Researcher: The target is a bacterial addiction module toxin of the HicA family: MGRLAGFDYRTVSRRLKKFGFEFCWQAAGSHEIWFCRKSGRYTTIPNHPGDLPEGTLRAILKQAGISPDEFLKK

The starting antibody Fv, numbered sequentially along each chain, is: VH: QVQLVQSGAEVKKPGSSVKVSCKASGYTFSDYLIEWVRQAPGQGLEWMGIIFPAFDFADYNQRFKGRVTITADESTSTAYMELSSLRSEDTAVYYCARSSLYRAFHLDLWGQGTLVTVSS VL: DIVMTQTPLSLSVTPGQPASISCRSSQSIVNNFGPTGLHWYLQKPGQSPQLLIYEVSNRFSGVPDRFSGSGSGTDFTLKISRVEAEDVGVYYCMQLYKGKGTFGQGTKLEIK

Modelled complex:
């Protein structure tokens, strides 16, 4: 179980808002597209019940340009 | 180098299916999106759909109404487009293109195209 | 569906003269959260399309400065200040709004 385990949609979306990400639109299925004006980056957040898989959260952060260390401090 | 290489031309009968592959090289496949665009002979470009490989989900042009399935395999850096229930009007060159994730999803890299001919 | 309408559908231009291509969307594609996703592509004879202009007015890498884009809301324009022989082909505008794309019909540019 790695450092990015145990985070659900609500926690991830709340922390990304602190980095300047905003919801943009609903994509297919449960996926949401989020955008940060400051960085010009998009990322994707699945809105499922339960914790996100670590690999999924890692992909979200990589696309968002947020390191795991930065994310974990929030 | 950075490229998208598509599978070869195909000849299909009406009612069958075709699956076109698009292999990416020279960049990190999951950091970008793949879109599919087709062009019937002598006609313009028609957007078919988009896949987010890092999240394995796709969105489609409603015009195709469930006949198109777009998938990706991160382990081989390959995207696929499958079109079912083929008709003669599906004869076209099919392109895959890389979409820039950074801003407004523009198509900055295109495959060579795959001719699919549907004839009886 | 957002419909993109290009005019004219065909242009015949003397080398060295300007050209202008219009693209109109059936509804506003202005994006409150990011840049306007209106792009221009050129398909030269026998080739795959290539990106010219992205986000209305930005030239893609390697595109000559004689190409420029402008517009807002529903009305967008591609201009070529001095047409050269290598500019022959079909020009497409494309929008991508909320993850769904649409191309214009294309404008064929030929040399007189």
């Amino acid at each position: 179980m790695g450092r990015l385990a145990g985070f659900d949609y609500r926690t991830v979306s709340r922390r990304l808002k602190k980095f300047g990400f905003e919801f943009c639109w609903q994509a297919a299925g449960s996926h949401e597209i989020w955008f940060c004006r400051k960085s010009g980056r998009y990322t994707t957040i699945p809105n499922h019940p339960g914790d996100l898989p670590e690999g999924t959260l890692r992909a979200i952060l990589k696309q968002a340009g947020i390191s795991p260390d930065e994310f974990l401090k929030k | 180098q950075v490229q998208l290489v598509q599978s070869g031309a195909e000849v299909k009968k009406p009612g069958s299916s075709v699956k076109v592959s698009c292999k990416a090289s020279g960049y990190t496949f999951s950091d970008y999106l793949i879109e599919w665009v087709r062009q019937a002979p002598g006609q313009g470009l028609e957007w078919m759909g988009i896949i987010f490989p890092a999240f394995d989900f796709a969105d489609y042009n409603q015009r195709f109404k469930g006949r198109v399935t777009i998938t990706a395999d991160e382990s081989t850096s390959t995207a696929y487009m499958e079109l079912s229930s083929l008709r003669s009007e599906d004869t076209a060159v099919y392109y895959c293109a890389r979409s820039s994730l950074y801003r407004a999803f523009h198509l900055d890299l295109w495959g060579q195209g795959t001719l699919v001919t549907v004839s009886s | 569906d957002i419909v993109m309408t290009q005019t004219p559908l065909s242009l015949s231009v003397t080398p060295g003269q300007p050209a202008s291509i219009s693209c109109r969307s059936s509804q506003s594609i202005v994006n409150n959260f990011g840049p306007t996703g209106l792009h221009w592509y050129l398909q030269k004879p026998g080739q795959s399309p290539q990106l010219l202009i992205y986000e209305v007015s930005n030239r893609f890498s390697g595109v000559p400065d004689r190409f420029s884009g402008s517009g807002s809301g529903t009305d967008f324009t591609l201009k070529i200040s001095r047409v050269e022989a290598e500019d022959v082909g079909v020009y497409y505008c494309m929008q991508l709004y909320k993850g769904k794309g649409t191309f214009g019909q294309g404008t064929k540019l030929e040399i007189k």

Modeller: All structures and binding effects here are computed rather than measured.

Researcher: The first step puts tyrosine in place of VH Phe52, which rests against target Ile33 from CDR-H2. Would one anticipate weaker binding than the starting design's?

Modeller: No, one would anticipate better binding, and this becomes the running best. Tyrosine keeps the Ile33 contact, while VH Tyr102 loses a hydrogen bond to the backbone of target Ser39. These contacts don't explain the gain.

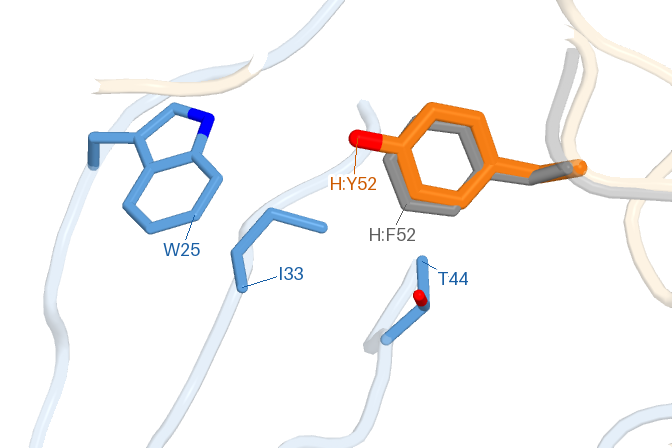
Tyrosine in place of VH Phe52 near target Trp25, Ile33 and Thr44, with the old side chain gray, the new one orange and target residues blue. In every panel, a dashed line is a polar contact in that particular model; the text follows the consensus of the predictions, so the two can differ.

Researcher: Next come serine in place of VH Phe55 and asparagine in place of VH Tyr102. Phe55 touches target Thr44 and the helical residues Thr56, Ala59, Ile60 and Gln63; Tyr102 meets target Arg41 and Gln63. Is the pair deleterious?

Modeller: Yes, it is predicted to be severely deleterious. No reliable binding pose emerges. Replacing two rings with small polar groups probably removes too much packing, though their effects can't be separated.

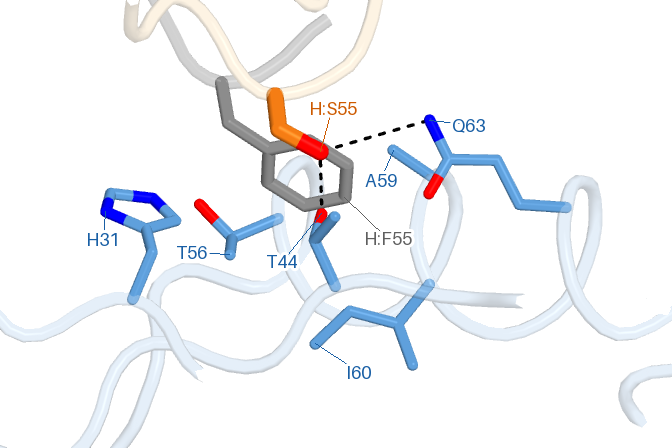
Serine in place of VH Phe55, with target Thr44, Ala59, Ile60 and Gln63.

Researcher: Take threonine in place of VL Gly34 and tyrosine in place of VL Gly99. The first glycine grazes target Phe35 and Tyr42, the second target Trp25. What's the effect?

Modeller: Negative, by prediction. Threonine packs against target Phe35 and Tyr42, and tyrosine against target Trp25, Ala27 and Ile33, but VL Lys98 loses its backbone hydrogen bond to Trp25. The added bulk may displace CDR-L3.

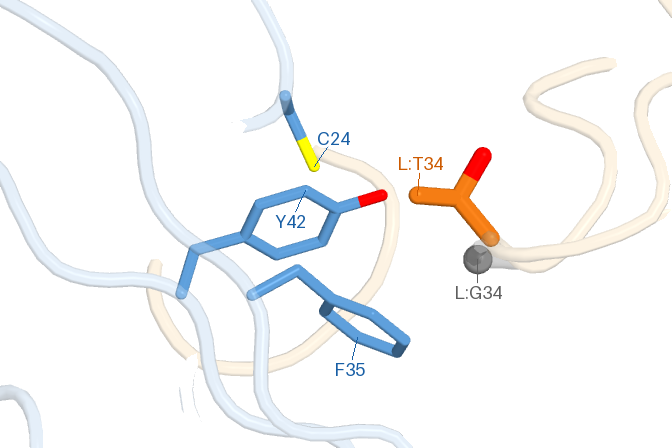
Threonine in place of VL Gly34, with target Cys24, Phe35 and Tyr42.

Researcher: VL Lys98 lies against target Trp25 as well as bonding to it, while VL Gly99 only brushes it. With phenylalanine in place of each, how does the binder compare with the running best?

Modeller: It is predicted to bind far worse. The complex is too uncertain to read contacts from; two adjacent rings may not fit this loop.

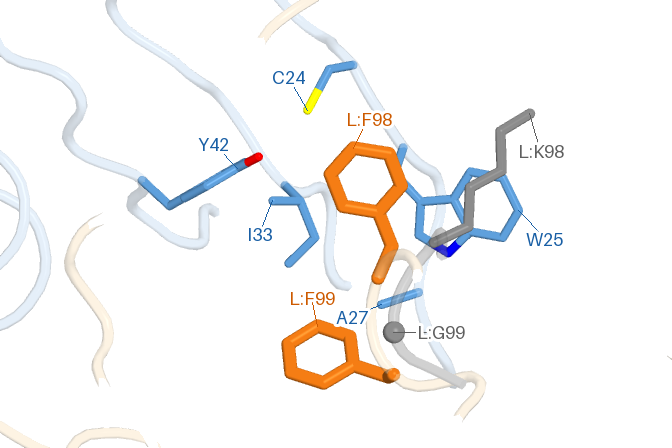
Phenylalanines in place of VL Lys98 and Gly99, with target Cys24, Trp25 and Ile33.

Researcher: If leucine in place of VH Phe55, the ring spanning target Thr44 and the helix, were the only difference, would binding remain the same?

Modeller: No, computed binding drops sharply. Leucine keeps only Thr44 and loses the helix. Being hydrophobic is apparently insufficient without the ring's reach and broad face.

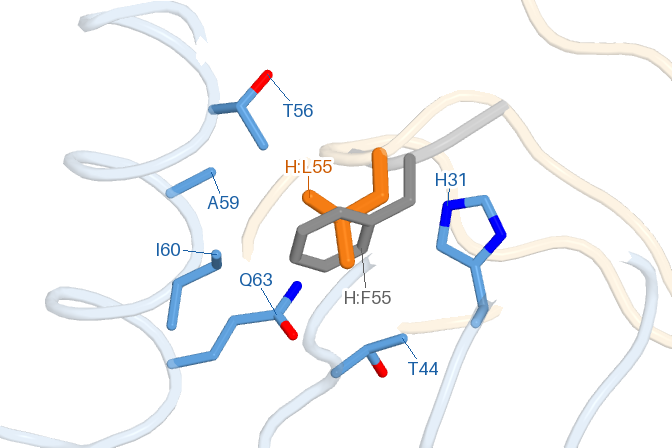
Leucine in place of VH Phe55, with target Thr44, Thr56, Ala59 and Ile60.

Researcher: Now aspartate in place of that helix-facing VH Phe55 accompanies tyrosine in place of VL Phe33, which contacts target Cys24 and Phe35. Does this retain, exceed or fall short of the running best's binding?

Modeller: It falls far short in the prediction, with no dependable pose. A charge against the largely nonpolar patch is plausibly costly, but the VL mutation could contribute too.

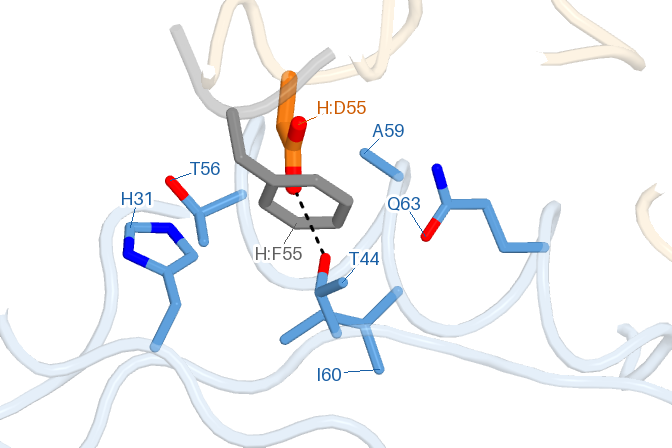
Aspartate in place of VH Phe55, with target Thr44, Ala59 and Ile60.

Researcher: In CDR-H3, VH Leu101 touches target Tyr42, Thr43 and Gln63. Would one anticipate weaker binding with phenylalanine in its place?

Modeller: No, comparable binding is anticipated, so leucine stays. Phenylalanine contacts Tyr42 and Gln63 and forms a backbone-to-backbone hydrogen bond with Tyr42, but gives up Thr43. The changes may cancel.

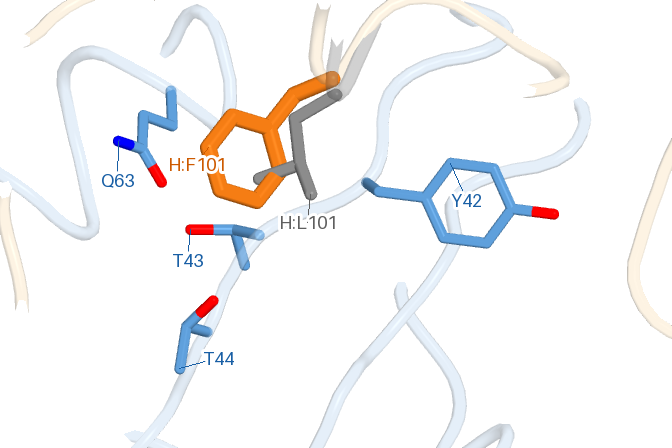
Phenylalanine in place of VH Leu101, with target Tyr42, Thr43 and Gln63.

Researcher: Consider tyrosine in place of VH Phe55, against the target helix and Thr44, with phenylalanine in place of VL Gly34, which skims target Phe35 and Tyr42. Is that deleterious?

Modeller: Yes, strongly so in the prediction. Tyrosine keeps most of the packing and hydrogen-bonds to target Thr43, but loses target Thr56. The new VL ring meets target Cys24 and Phe35, and VH Tyr102 reaches target Gly40. The hydroxyl may fit poorly, though neither mutation is isolated.

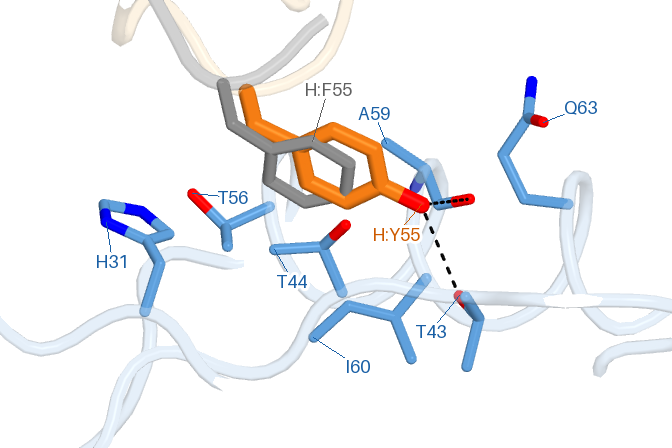
Tyrosine in place of VH Phe55, with target Thr43, Thr44, Thr56 and Ile60.

Researcher: What's the effect of valine in place of both VH Phe55, on that same patch, and VL Gly99, at the edge of target Trp25?

Modeller: Strongly negative, as computed. VH Val55 keeps only target Thr44 and Thr56 as packing partners, while VL Val99 meets target Trp25 and Ile33. VH Tyr52 loses Ile33, VH Phe105 loses Trp25, and the VL Lys98 bond to Trp25 disappears. New backbone hydrogen bonds to target His31, Tyr42 and Gln63 apparently can't compensate.

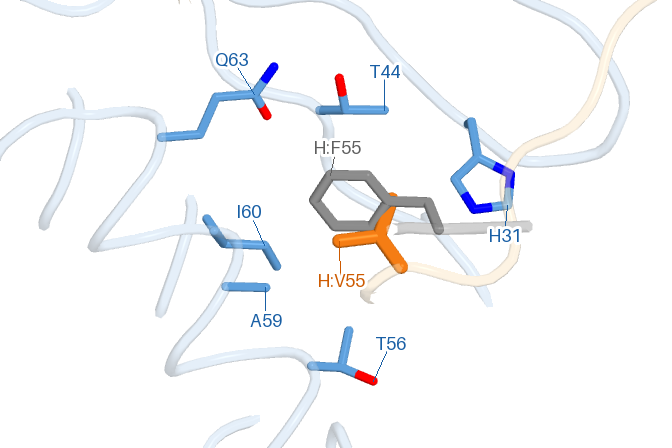
Valine in place of VH Phe55, with target His31, Thr44 and Thr56.

Researcher: VH Ala58 hardly reaches target Ala28, whereas VL Lys98 holds target Trp25. With phenylalanine in place of Ala58 and tryptophan in place of Lys98, how does binding compare?

Modeller: It is modelled as far worse than the running best's, and no trustworthy arrangement results. Either large ring might crowd the interface.

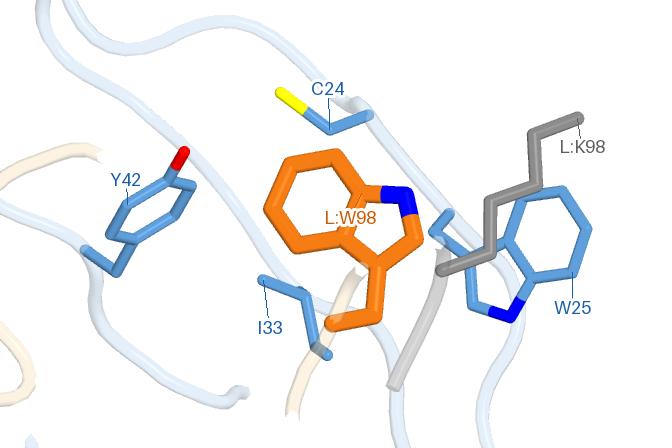
Tryptophan in place of VL Lys98, with target Cys24, Trp25 and Tyr42.

Researcher: VH Arg103 lightly touches target Gly40 and Tyr42. With tryptophan in its place and nothing else changed, would binding remain the same?

Modeller: No, it is expected to decrease. Tryptophan reaches target Phe35, but that contact may not repay the loss of a flexible, charged side chain.

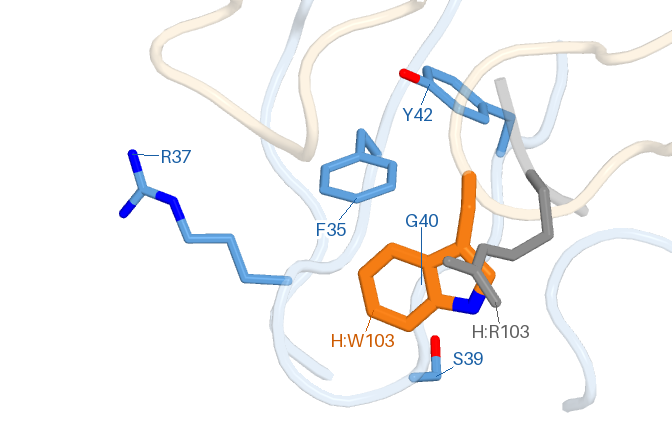
Tryptophan in place of VH Arg103, with target Phe35, Gly40 and Tyr42.

Researcher: This step has asparagine in place of VH Leu101, which meets target Tyr42, Thr43 and Gln63, and isoleucine in place of VH Phe105, which meets target Trp25 and Tyr42. Does it retain, exceed or fall short of the running best's binding?

Modeller: It is predicted to retain it, and the running best stands. Asparagine hydrogen-bonds to the backbones of Tyr42 and Gln63, isoleucine keeps only Tyr42, and VH Tyr102 and Arg103 settle against target Gly40. These gains may offset the lost packing.

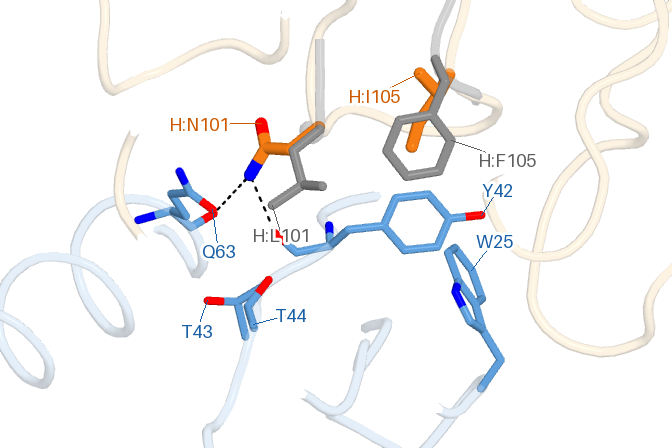
Asparagine in place of VH Leu101 and isoleucine in place of VH Phe105, with target Trp25, Tyr42 and Gln63.

Researcher: Now tyrosine goes in place of both VH Leu101, with those same contacts, and VL Gly34, just touching target Phe35 and Tyr42. Would one anticipate weaker binding?

Modeller: No, better binding is anticipated, and both carry forward. VH Tyr101 packs against target Tyr42 and Gln63, pairing with the backbone of the first and hydrogen-bonding to the second. VL Tyr34 covers target Cys24 and Phe35, and VH Tyr102 gains target Gly40. Combining packing with hydrogen bonds probably helps, but neither tyrosine can take sole credit.

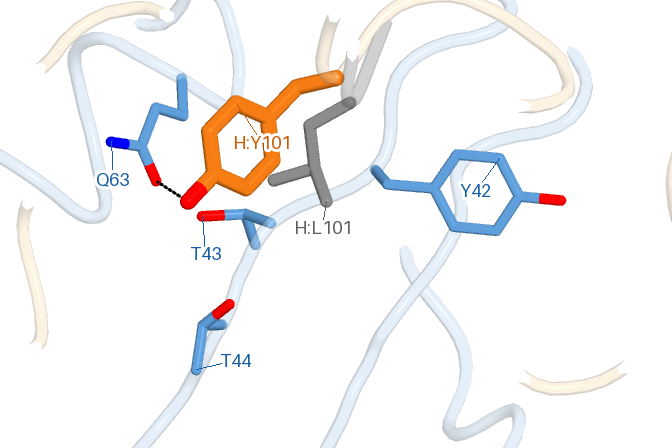
Tyrosine in place of VH Leu101, with target Tyr42, Thr43 and Gln63.

Researcher: VH Asp59 sits against target Ala28. Is isoleucine in its place deleterious?

Modeller: Yes, by prediction. Isoleucine contacts target Ala27 instead. VH Phe55 and VL Tyr34 gain neighbours, but VH Ser30 loses its backbone hydrogen bond to target Gln63, and CDR-H3 loses packing at target Gly40 and Tyr42. That suggests an unfavorable shift of the whole binder.

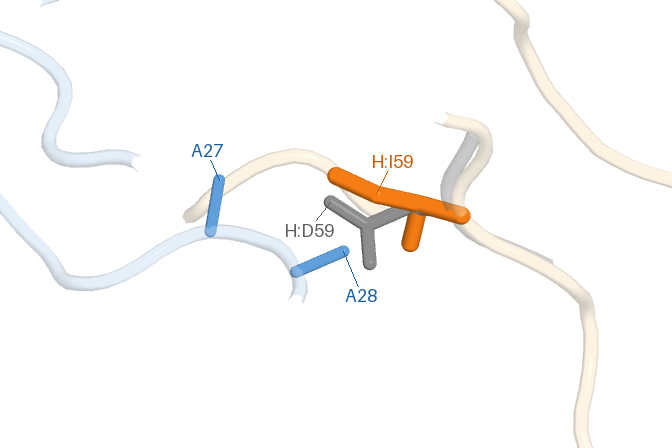
Isoleucine in place of VH Asp59, with target Ala27 and Ala28.

Researcher: Take tyrosine in place of VL Pro35, which touches target Phe35, and tryptophan in place of VL Lys98, the partner of target Trp25. The effect, briefly?

Modeller: Very negative, as modelled. Those contacts survive, tryptophan adds target Cys24, and the VH Arg103 backbone bonds to target Tyr42. However, VL Tyr34 loses Cys24 and VH Asp31 loses packing with target Lys62. These exchanges don't readily explain so large a drop.

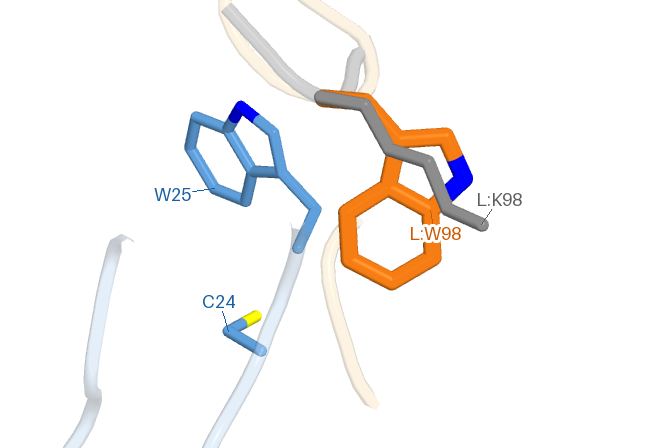
Tryptophan in place of VL Lys98, with target Cys24 and Trp25.

Researcher: VH Phe57 covers target Ala27, Ala28, His31 and Thr44. With leucine in its place, and methionine in place of VL Pro35 beside target Phe35, how does the binder compare?

Modeller: Its predicted binding is worse. Leucine keeps only Ala28 and His31, while methionine still meets Phe35. The VH Arg103 bond appears again, but VH Phe55 loses target Thr56 and VL Tyr34 loses target Cys24 and Phe35. Thinner packing across both chains is a plausible cause.

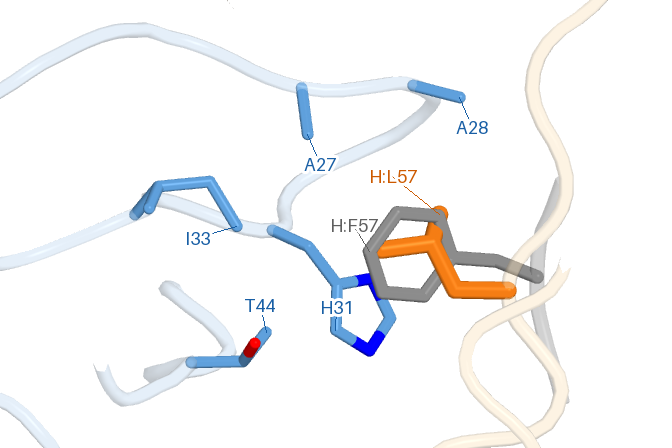
Leucine in place of VH Phe57, with target Ala27, Ala28, His31 and Thr44.

Researcher: Suppose the only differences are lysine in place of VL Asn32, which grazes target Arg37, and isoleucine in place of VL Pro35, against target Phe35. Would binding remain the same?

Modeller: No, it is predicted to increase, and both are kept. Lysine hydrogen-bonds to the backbone of target Phe23, isoleucine maintains the Phe35 contact, and the VH Arg103 backbone bonds to target Tyr42. The new bonds may outweigh some lost packing at target Cys24, Ala28 and Lys62, though the credit belongs to the pair.

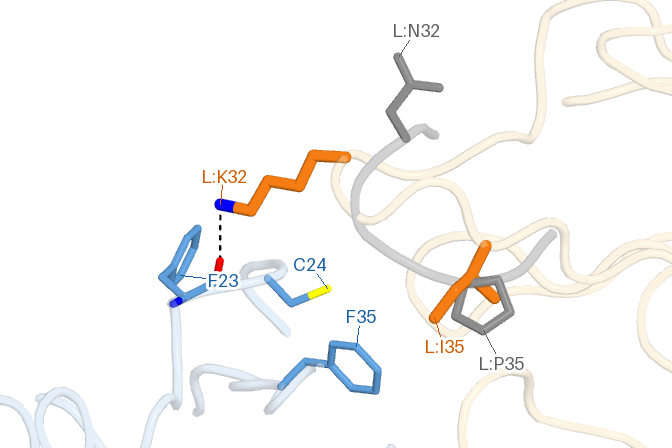
Lysine in place of VL Asn32 and isoleucine in place of VL Pro35, with target Phe23, Cys24 and Phe35 and the old binder overlaid on the new pose.

Researcher: Which design is best overall?

Modeller: The one carrying VH Tyr52 and Tyr101 with VL Lys32, Tyr34 and Ile35. It has a confidently modelled interface and is predicted to bind far better than the start: VH: QVQLVQSGAEVKKPGSSVKVSCKASGYTFSDYLIEWVRQAPGQGLEWMGIIYPAFDFADYNQRFKGRVTITADESTSTAYMELSSLRSEDTAVYYCARSSYYRAFHLDLWGQGTLVTVSS VL: DIVMTQTPLSLSVTPGQPASISCRSSQSIVNKFYITGLHWYLQKPGQSPQLLIYEVSNRFSGVPDRFSGSGSGTDFTLKISRVEAEDVGVYYCMQLYKGKGTFGQGTKLEIK

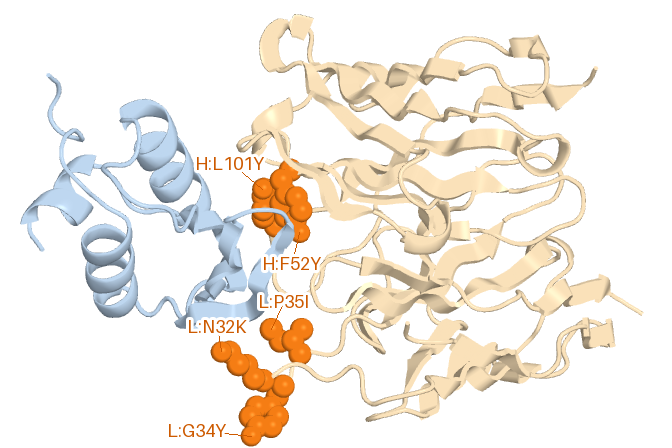
The whole final complex, with the target pale blue, the binder pale orange and side chains that differ from the start as orange spheres.

Researcher: What does this target want from a binder?

Modeller: The predictions favor an aromatic CDR-H2. VH Phe55 bridges target Thr44 and the helix, and every variant replacing it fares far worse, although only leucine appears alone. VH Tyr52 suits target Ile33, and VH Phe57 covers target Ala27 and His31.

They also favor packing combined with hydrogen bonds. VH Tyr101 bonds to target Tyr42 and Gln63, at a position that tolerates several side chains, and VH Asp31 forms a salt bridge with target Lys62. In CDR-L1, hydrophobic VL Phe33 and Ile35 meet target Phe35, while the long VL Lys32 reaches the target backbone.

At target Trp25, they favor keeping VL Lys98 and Gly99, since every variant adding bulk there fares worse, albeit always with a second mutation. They also disfavor isoleucine in place of VH Asp59 and tryptophan in place of VH Arg103, so added hydrophobic contact alone does not ensure better predicted binding.